A lone aspartate, the only acidic residue in a site dotted with lysines, sat in a loop of the target, the bacterial large ribosomal subunit protein uL24. The binder was an antibody Fv with a heavy chain (HC) and a light chain (LC). All structures and changes in binding described here were computed, not measured at the bench.

Target sequence: MALHVKKGDTVQIIAGDHKGQSGKVLHVYPDKNMVVVQGQNLVKKHVRPSRRNPQGGRISIEQPIHISKVLPVSPKSSKGTRVRYSQGPDGSKKRVTVDGAEIGTVKKAK

Starting design: VH: QVQLVQSGAEVKKPGASVKVSCKASGYTFTTYKIHWVRQAPGQGLEYMGWINPRNGITNYAQKFQGRVTMTRDTSISTVYMEVRRLRSDDTAVYYCATGRGLIFVWGQGTLVTVSS VL: DIVMTQSPSSLSASVGDRVTITCRASQNLNYQLHWYQHEPGKAPKLLIYAAKYLGGGVTSRFSGSGSGTDFTLTISTLQPEDFATYYCLQYDGLRMTFGGGTKVDIK

A model of the two together, with the target as the first chain:
């Protein structure tokens, strides 16, 4: 299934308890239709010391959100907006918001 | 129209605490995080952290962990930011900010002066 | 953790000059870099959002360009009211990150 968001996108939450908030997509789980959005849906968990968090303790961790609740943010409108695909002059495929802003490349030239 | 109005300037002695308020209007208060940023005289902007008004969850920048507390009162659409154990280098203008995505509306600023 | 480096840290220019300010980010921001004008004692004012779009009511003397890690704010014809400090800003859903600022002094 092709998903409308990818890692690194800025998305806006369009439904549910976090509606209106935005953040960067940290992870996409395509088989579960879930995404993790930075700074959103935080819970506190106890973690053991590790290289990433050598002190351990209670930290805030983003929980997944269903992908139907997010849309990529258009740089033009600053709002979550549906995207379409267009082919660039060099043969690349680009993600373009319906209000006409490019937000990335899906397929590089060649 | 989204607006943030902050409480007035304060003068405090070292060791005291200060609590600055930020009242929001023109949108649904619980929709967006409220961020706090300060600027000491002659310095750049310094990020302090945020509160999510919907659930009260906070995230503080490491420098302020343990000295800063942010709370909110949803009945009056107001957040509070408290700095404890004030030092002279906490003298700054404190700003609250909110907004969707990457476009922020800022409060007018609150000057906090810490002097002996 | 995103680090943003502005340059120059300060500059002096005459009314009518073209002024260019740069911001370099330690990570790819795509287009999510914003420019703010700030006078001490006042709220920061949005000039450019998403690298290149004018904020509401902002004169077209201001323009922005760049993507990824390298961004530029340009003032095409400096005016007396442009005396201020300029900041690049990004927000990733967790925290704001600011450049160190560029103070523009008008002769």
């Amino acid at each position: 299934m092709a998903l409308h968001v990818k890692k690194g996108d800025t998305v806006q939450i369009i439904a549910g308890d976090h509606k209106g908030q935005s953040g960067k997509v940290l992870h996409v789980y395509p088989d579960k239709n879930m995404v993790v959005v930075q700074g959103q849906n935080l819970v506190k968990k106890h973690v053991r010391p590790s290289r990433r968090n050598p002190q351990g303790g209670r930290i805030s961790i983003e929980q997944p959100i269903h992908i139907s609740k997010v849309l990529p943010v258009s740089p033009k409108s600053s709002k979550g907006t549906r995207v379409r695909y267009s082919q660039g002059p060099d043969g690349s495929k680009k993600r373009v918001t319906v209000d006409g802003a490019e937000i990335g490349t899906v397929k590089k030239a060649k | 129209q989204v607006q943030l109005v902050q409480s007035g300037a304060e003068v405090k002695k070292p060791g005291a605490s200060v609590k600055v308020s930020c009242k929001a209007s023109g949108y649904t208060f619980t929709t967006y995080k409220i961020h706090w940023v300060r600027q000491a005289p002659g310095q750049g902007l310094e990020y302090m952290g945020w509160i999510n008004p919907r659930n009260g969850i906070t995230n503080y920048a490491q420098k302020f962990q343990g000295r800063v507390t942010m709370t909110r009162d949803t009945s009056i659409s107001t957040v509070y930011m408290e700095v404890r154990r004030l030092r002279s280098d906490d003298t700054a203008v404190y700003y609250c900010a909110t907004g969707r995505g990457l476009i922020f509306v800022w409060g007018q600023g609150t000057l906090v002066t810490v002097s002996s | 953790d995103i680090v943003m480096t502005q340059s120059p840290s300060s500059l002096s220019a005459s009314v009518g000059d073209r002024v260019t300010i740069t911001c370099r980010a330690s990570q790819n921001l795509n287009y999510q870099l914003h420019w703010y004008q700030h006078e001490p004692g006042k709220a920061p004012k949005l000039l450019i959002y998403a690298a290149k779009y004018l904020g509401g009511g902002v004169t077209s003397r201001f323009s922005g360009s760049g993507s990824g890690t390298d961004f530029t704010l340009t003032i095409s014809t400096l005016q007396p009211e442009d005396f201020a400090t300029y900041y690049c800003l990004q927000y990733d859903g967790l925290r704001m990150t600011f450049g160190g600022g560029t103070k523009v002094d008008i002769k």

Numbering ran sequentially along each chain rather than by an antibody scheme. Binder residues are marked HC or LC, and unmarked residues belong to the target. Each mutant was made from and compared with the reference, the best design up to that point.

The first mutant combined HC K33->S, LC D92->L and LC G93->Q. HC K33 had hydrogen-bonded to Q40 and the G39 backbone. LC D92 had shared a backbone-to-backbone hydrogen bond with K24 and rested against Q38, while LC G93 had skimmed S22, G23 and Q38 through Q40. The mutant came out far behind in the prediction and could not be placed reliably on the target. Lost lysine bonds or crowding at the glycine could each have contributed.

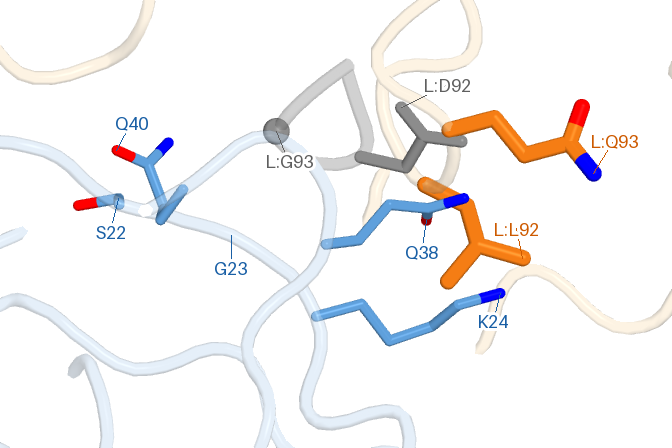
LC D92->L and LC G93->Q are overlaid on the reference pose near S22, G23, K24, Q38 and Q40, with old side chains gray, new ones orange and target residues blue. Throughout, dashed lines are the polar contacts of just the one model drawn; the description keeps to bonds found in a majority of the models.

Next came LC N30->P, at a residue that had grazed G8, and LC D92->E, at the contact with K24 and Q38. The pair was predicted to destabilize the complex severely, leaving its geometry uncertain. Glutamate kept the charge, so its extra length or a loop distorted by proline was the likelier cause.

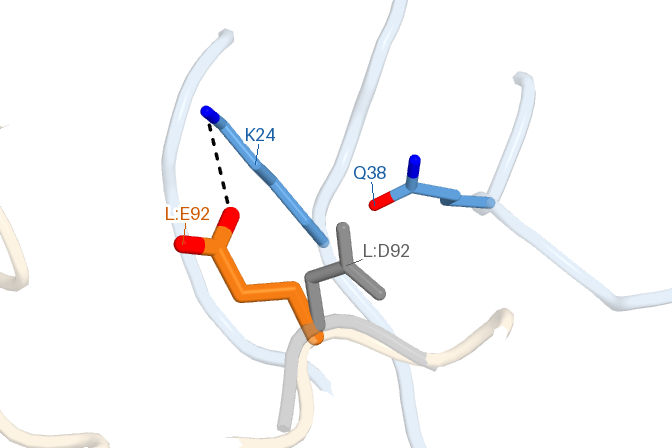
LC D92->E is shown beside K24 and Q38.

HC T30->Q changed a residue with no lasting target contact, and the accompanying HC K33->G removed the side chain bonded to G39 and Q40. This mutant fell far behind in the prediction, with no dependable binding arrangement. Loss of the lysine was the simplest explanation, though it was not tested alone.

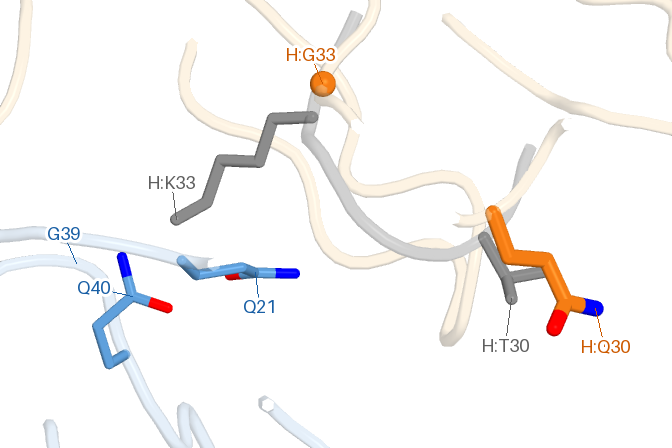
HC K33->G and HC T30->Q are overlaid on the reference pose near Q21, G39 and Q40.

Another mutant joined HC T30->V and HC K33->S, at those same positions, with LC L94->W, where leucine had lain against Q38 and G39. A large destabilization was predicted, and no clear pose emerged. Serine was probably too short to replace the lysine's bonds, and tryptophan may have crowded the same target loop.

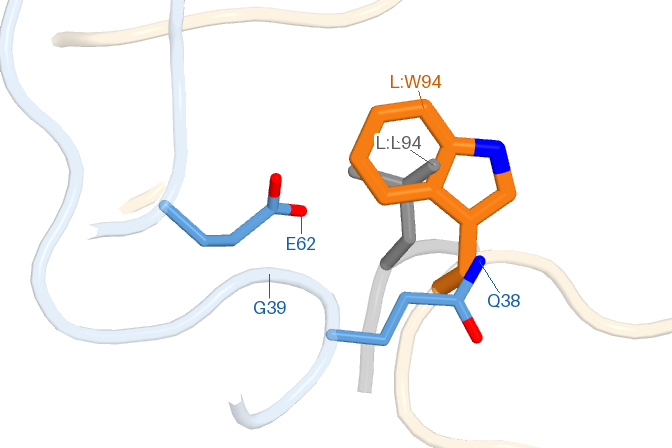
LC L94->W is shown with Q38, G39 and E62.

HC K33->Q was then paired with HC R54->Y. The lysine had held G39 and Q40, while the arginine had leaned on the lone aspartate, D17, and hydrogen-bonded to its backbone. The prediction put this mutant far behind and left its placement unresolved. Both new residues could still form hydrogen bonds, suggesting that reach or positive charge mattered at one or both positions.

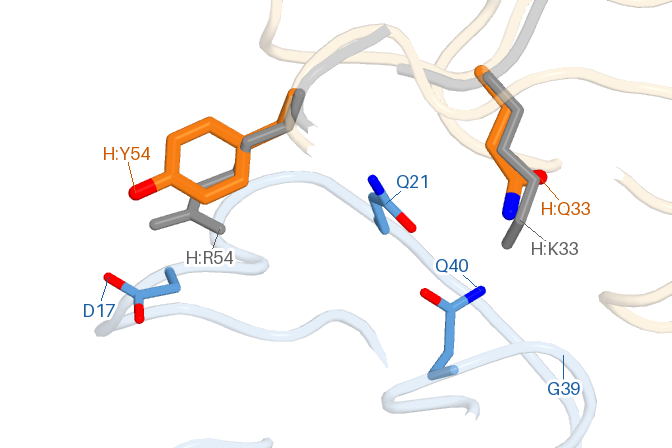
HC R54->Y and HC K33->Q are overlaid on the reference pose near D17, Q21, G39 and Q40.

The next edits were HC N52->A, HC R54->L and LC G93->P. The asparagine had brushed Q21, the arginine had engaged D17, and the glycine had lain near G23 and Q38. Together they were predicted to destabilize the complex greatly, and no trustworthy pose remained. Leucine could not reproduce the arginine's hydrogen bond, and proline may have bent the backbone beside the bond to K24.

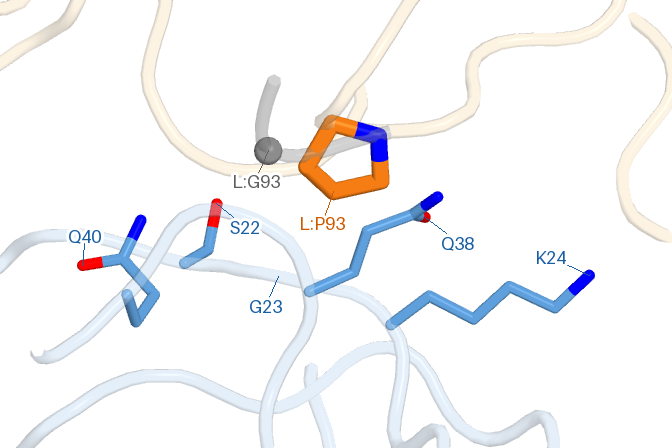
LC G93->P is shown among S22, G23, K24, Q38 and Q40.

LC G93->P appeared again with HC T31->G and HC I57->F. The threonine had lightly touched K19 through Q21, and the isoleucine had just reached L42. This mutant also came out far behind in the prediction, without a settled orientation. The recurring proline suggested that LC position 93 needed glycine's small size or flexibility, although the other edits could have shared the blame.

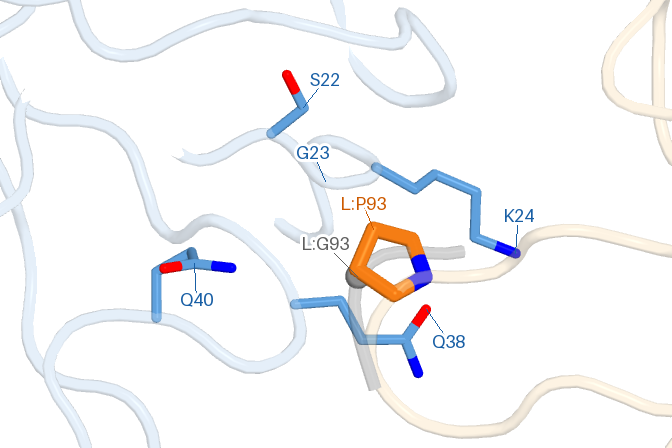
LC G93->P is overlaid on the reference pose near S22, G23, K24, Q38 and Q40.

HC I103->K, LC Y31->F and LC R95->P followed. The isoleucine had rested on S78, the tyrosine had grazed E102, and the arginine had made no consistent contact. The combination was predicted to destabilize the complex, so the starting design remained the reference. HC K103 hydrogen-bonded to S78, LC F31 settled against P75 and I103, and LC P95 stayed off the target. Despite further new contacts with H18, S78 and T10, HC Y32 lost G20, HC W50 lost L42, and HC K33 lost its bond to G39. Those losses may have outweighed the gains.

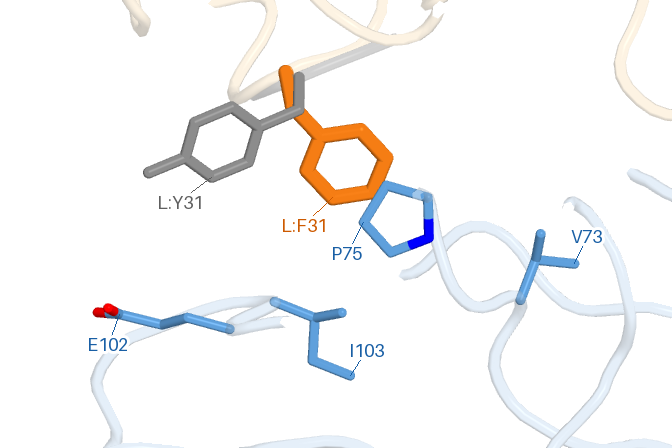
LC Y31->F is shown with V73, P75, E102 and I103.

Two glycines in the third HC binding loop were replaced through HC G99->N and HC G101->V. The first had lacked a regular target partner, and the second had only brushed S22. This mutant came out ahead in the prediction and became the reference. HC V101 nestled against Q12, V73 and S78, while HC N99 just reached S22. HC R100 and HC L102 gained backbone hydrogen bonds to S78, and HC L102 also met V73, though HC I103 lost S78 and LC L94 lost G39. Valine probably filled empty space, and either edit may have steadied the loop.

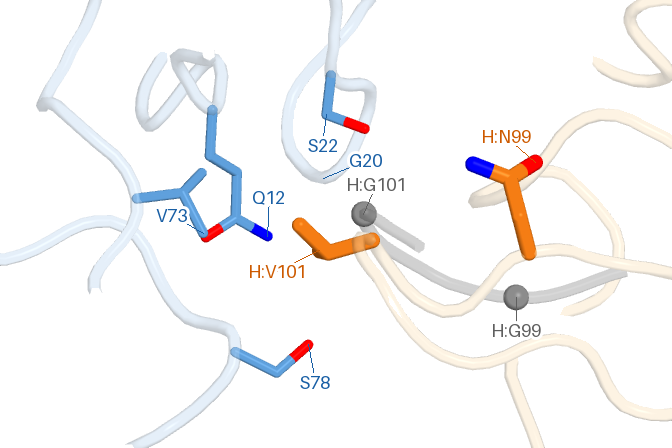
HC G101->V and HC G99->N are shown with Q12, G20, S22, V73 and S78.

Onto this reference went LC Y53->K, LC Y91->A and LC D92->P. LC Y53 had covered P75 and K76, LC Y91 had skimmed S22, and LC D92 had contacted Q38 and the K24 backbone. Strong destabilization was predicted, with no credible pose. Proline lacks a backbone amide hydrogen and may have disrupted the pairing with K24, while lysine would have traded aromatic packing for a like charge near K76.

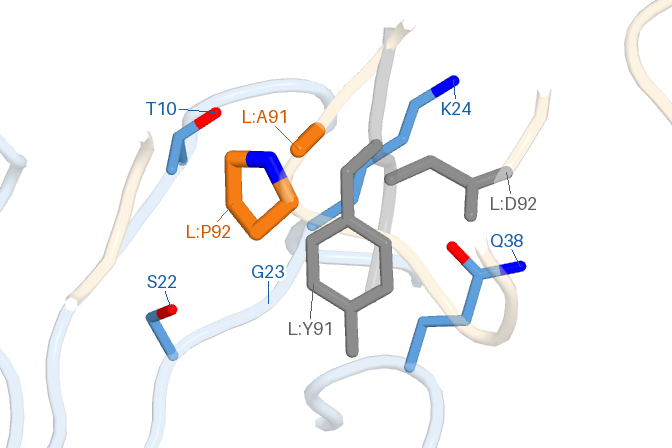
LC D92->P and LC Y91->A are shown with T10, S22, G23, K24 and Q38.

The following mutant carried HC I57->L, HC V101->G and LC Q32->L. The isoleucine had grazed L42, the valine had sat against Q12, V73 and S78, and the glutamine had rested on T10. It came out behind in the prediction. HC L57 made fuller contact with L42 and LC L32 kept T10, but HC G101 only skimmed S22 and S78, and HC R100 lost its backbone bond to S78. Removing the valine seemed the likeliest cause.

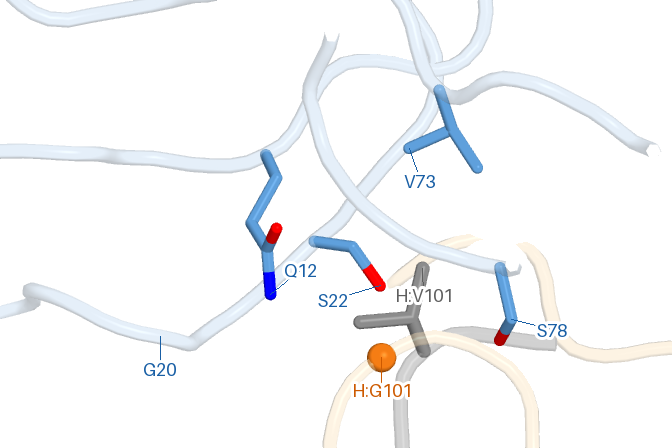
HC V101->G is shown with Q12, G20, S22, V73 and S78.

HC I57->V, LC Y31->F and LC D92->Q were tried together. In the reference, the isoleucine had lightly touched L42, the tyrosine had no persistent contact, and the aspartate had engaged K24 and Q38. The edits were predicted to stabilize the complex, and all three were carried forward. HC V57 lost touch with the target, LC F31 lay against P75 and I103, and LC Q92 kept the backbone bond while packing along K24. Phenylalanine plausibly suited that nonpolar patch, but it had made the same contacts in an earlier mutant that fell behind, so its own share remained uncertain.

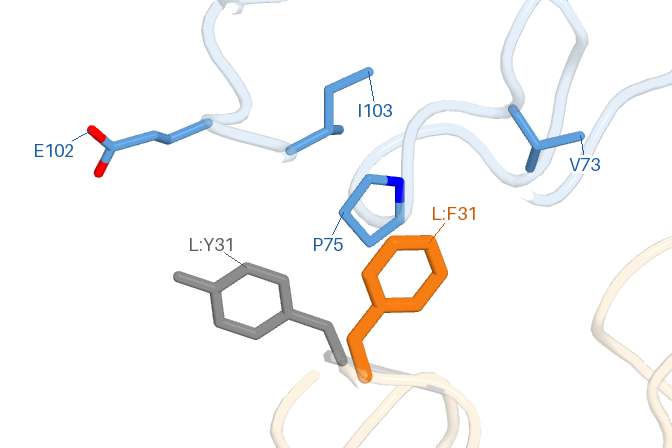
LC Y31->F is shown beside V73, P75, E102 and I103.

Then came HC R100->W, LC N30->G and LC Y49->V. The arginine had made a backbone hydrogen bond to S78, the asparagine had brushed I103, and the tyrosine, a framework residue, had bonded to the K76 backbone. The prediction placed this mutant far behind. HC W100 and LC V49 merely grazed S78, and LC G30 had no stable contact. Losing hydrogen bonds along this one stretch of the target probably explained much of the drop.

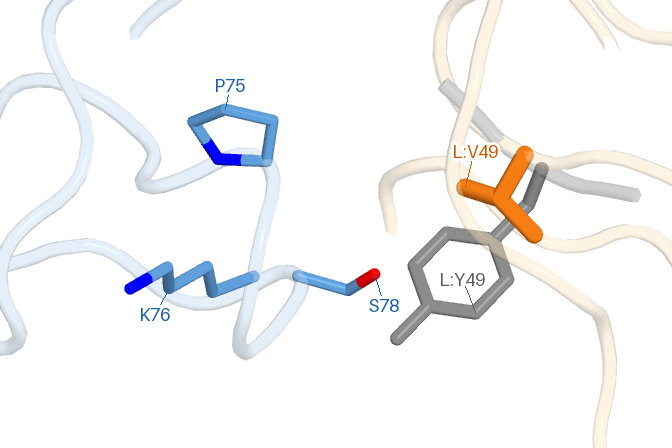
LC Y49->V is shown with P75, K76 and S78.

HC V101->G and LC Q92->D restored two starting residues, replacing the valine against Q12, V73 and S78 and the glutamine along K24. This was predicted to destabilize the complex. LC D92 kept the backbone bond but shifted its packing to Q38, and LC L94 regained G39. HC G101 made only glancing contacts, HC L102 lost P75, and HC R100 again lost its bond to S78. That repetition suggested the valine also helped position its neighbours.

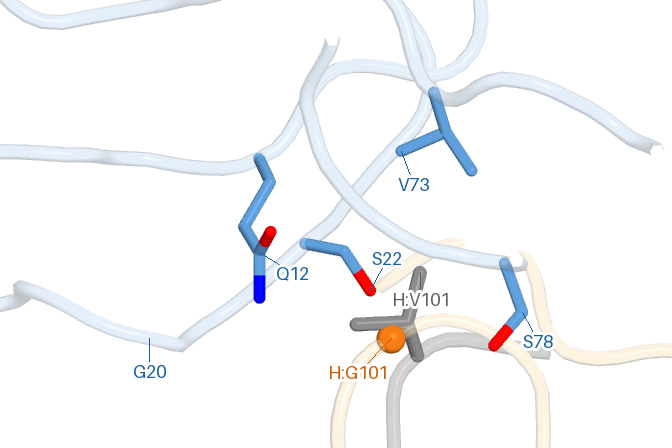
HC V101->G is shown near Q12, G20, S22, V73 and S78.

HC Y32->Q was combined with LC Q32->T. The tyrosine had lain on G20, and the glutamine had both packed against and hydrogen-bonded to T10. The mutant came out ahead in the prediction and became the reference. HC Q32 made no sustained contact and LC T32 scarcely reached T10, while LC Q92 gained a further hydrogen bond to K24. That bond may have helped, but the contacts at the edited positions did not explain the result.

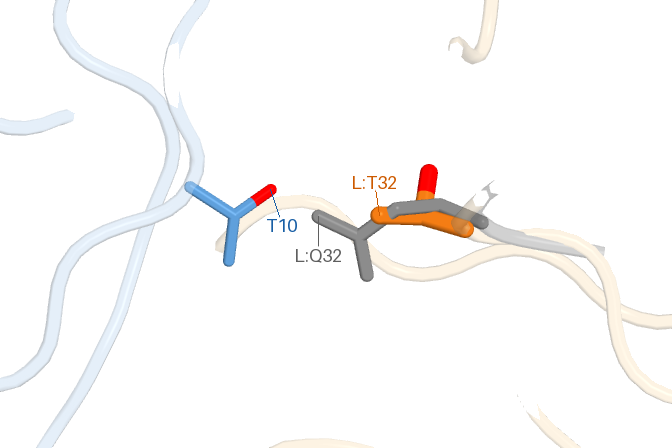
LC Q32->T is shown beside T10.

This mutant was the best design overall, far ahead of the start in the prediction, with a confidently modelled interface. It carried HC Y32->Q, HC I57->V, HC G99->N, HC G101->V, LC Y31->F, LC Q32->T and LC D92->Q.

Final design: VH: QVQLVQSGAEVKKPGASVKVSCKASGYTFTTQKIHWVRQAPGQGLEYMGWINPRNGVTNYAQKFQGRVTMTRDTSISTVYMEVRRLRSDDTAVYYCATNRVLIFVWGQGTLVTVSS VL: DIVMTQSPSSLSASVGDRVTITCRASQNLNFTLHWYQHEPGKAPKLLIYAAKYLGGGVTSRFSGSGSGTDFTLTISTLQPEDFATYYCLQYQGLRMTFGGGTKVDIK

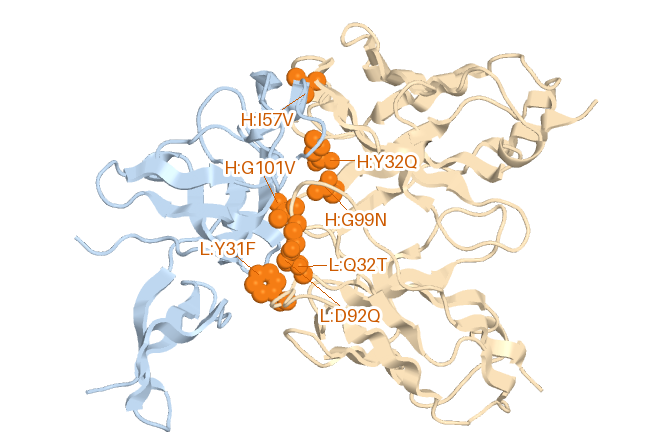
The whole final complex is shown with the target pale blue, the binder pale orange and the side chains that differ from the start as orange spheres.

Because edits always came in groups, the preferences at single positions remained inferences. The predictions favored nonpolar side chains over V73, P75 and I103: valine at HC 101, leucine at HC 102, alanine at LC 50, and aromatic rings at LC 31 and LC 53. Beside them, HC R100 and HC L102 made backbone bonds to S78, and LC Y49 bonded to the K76 backbone. Elsewhere they favored long polar side chains, with HC K33 reaching G39, HC R54 forming a salt bridge with D17, and a neutral LC Q92 lying along K24. HC N52 bonded to Q21, while HC W50 and LC L94 covered L42 and Q38.

Smaller residues were tolerated at position 32 of both chains and at HC 57. The predictions disfavored mutants that replaced HC K33, HC R54, LC Y49 or LC Y53, returned HC 101 to glycine, enlarged LC G93, or put proline at LC 92 or LC 93.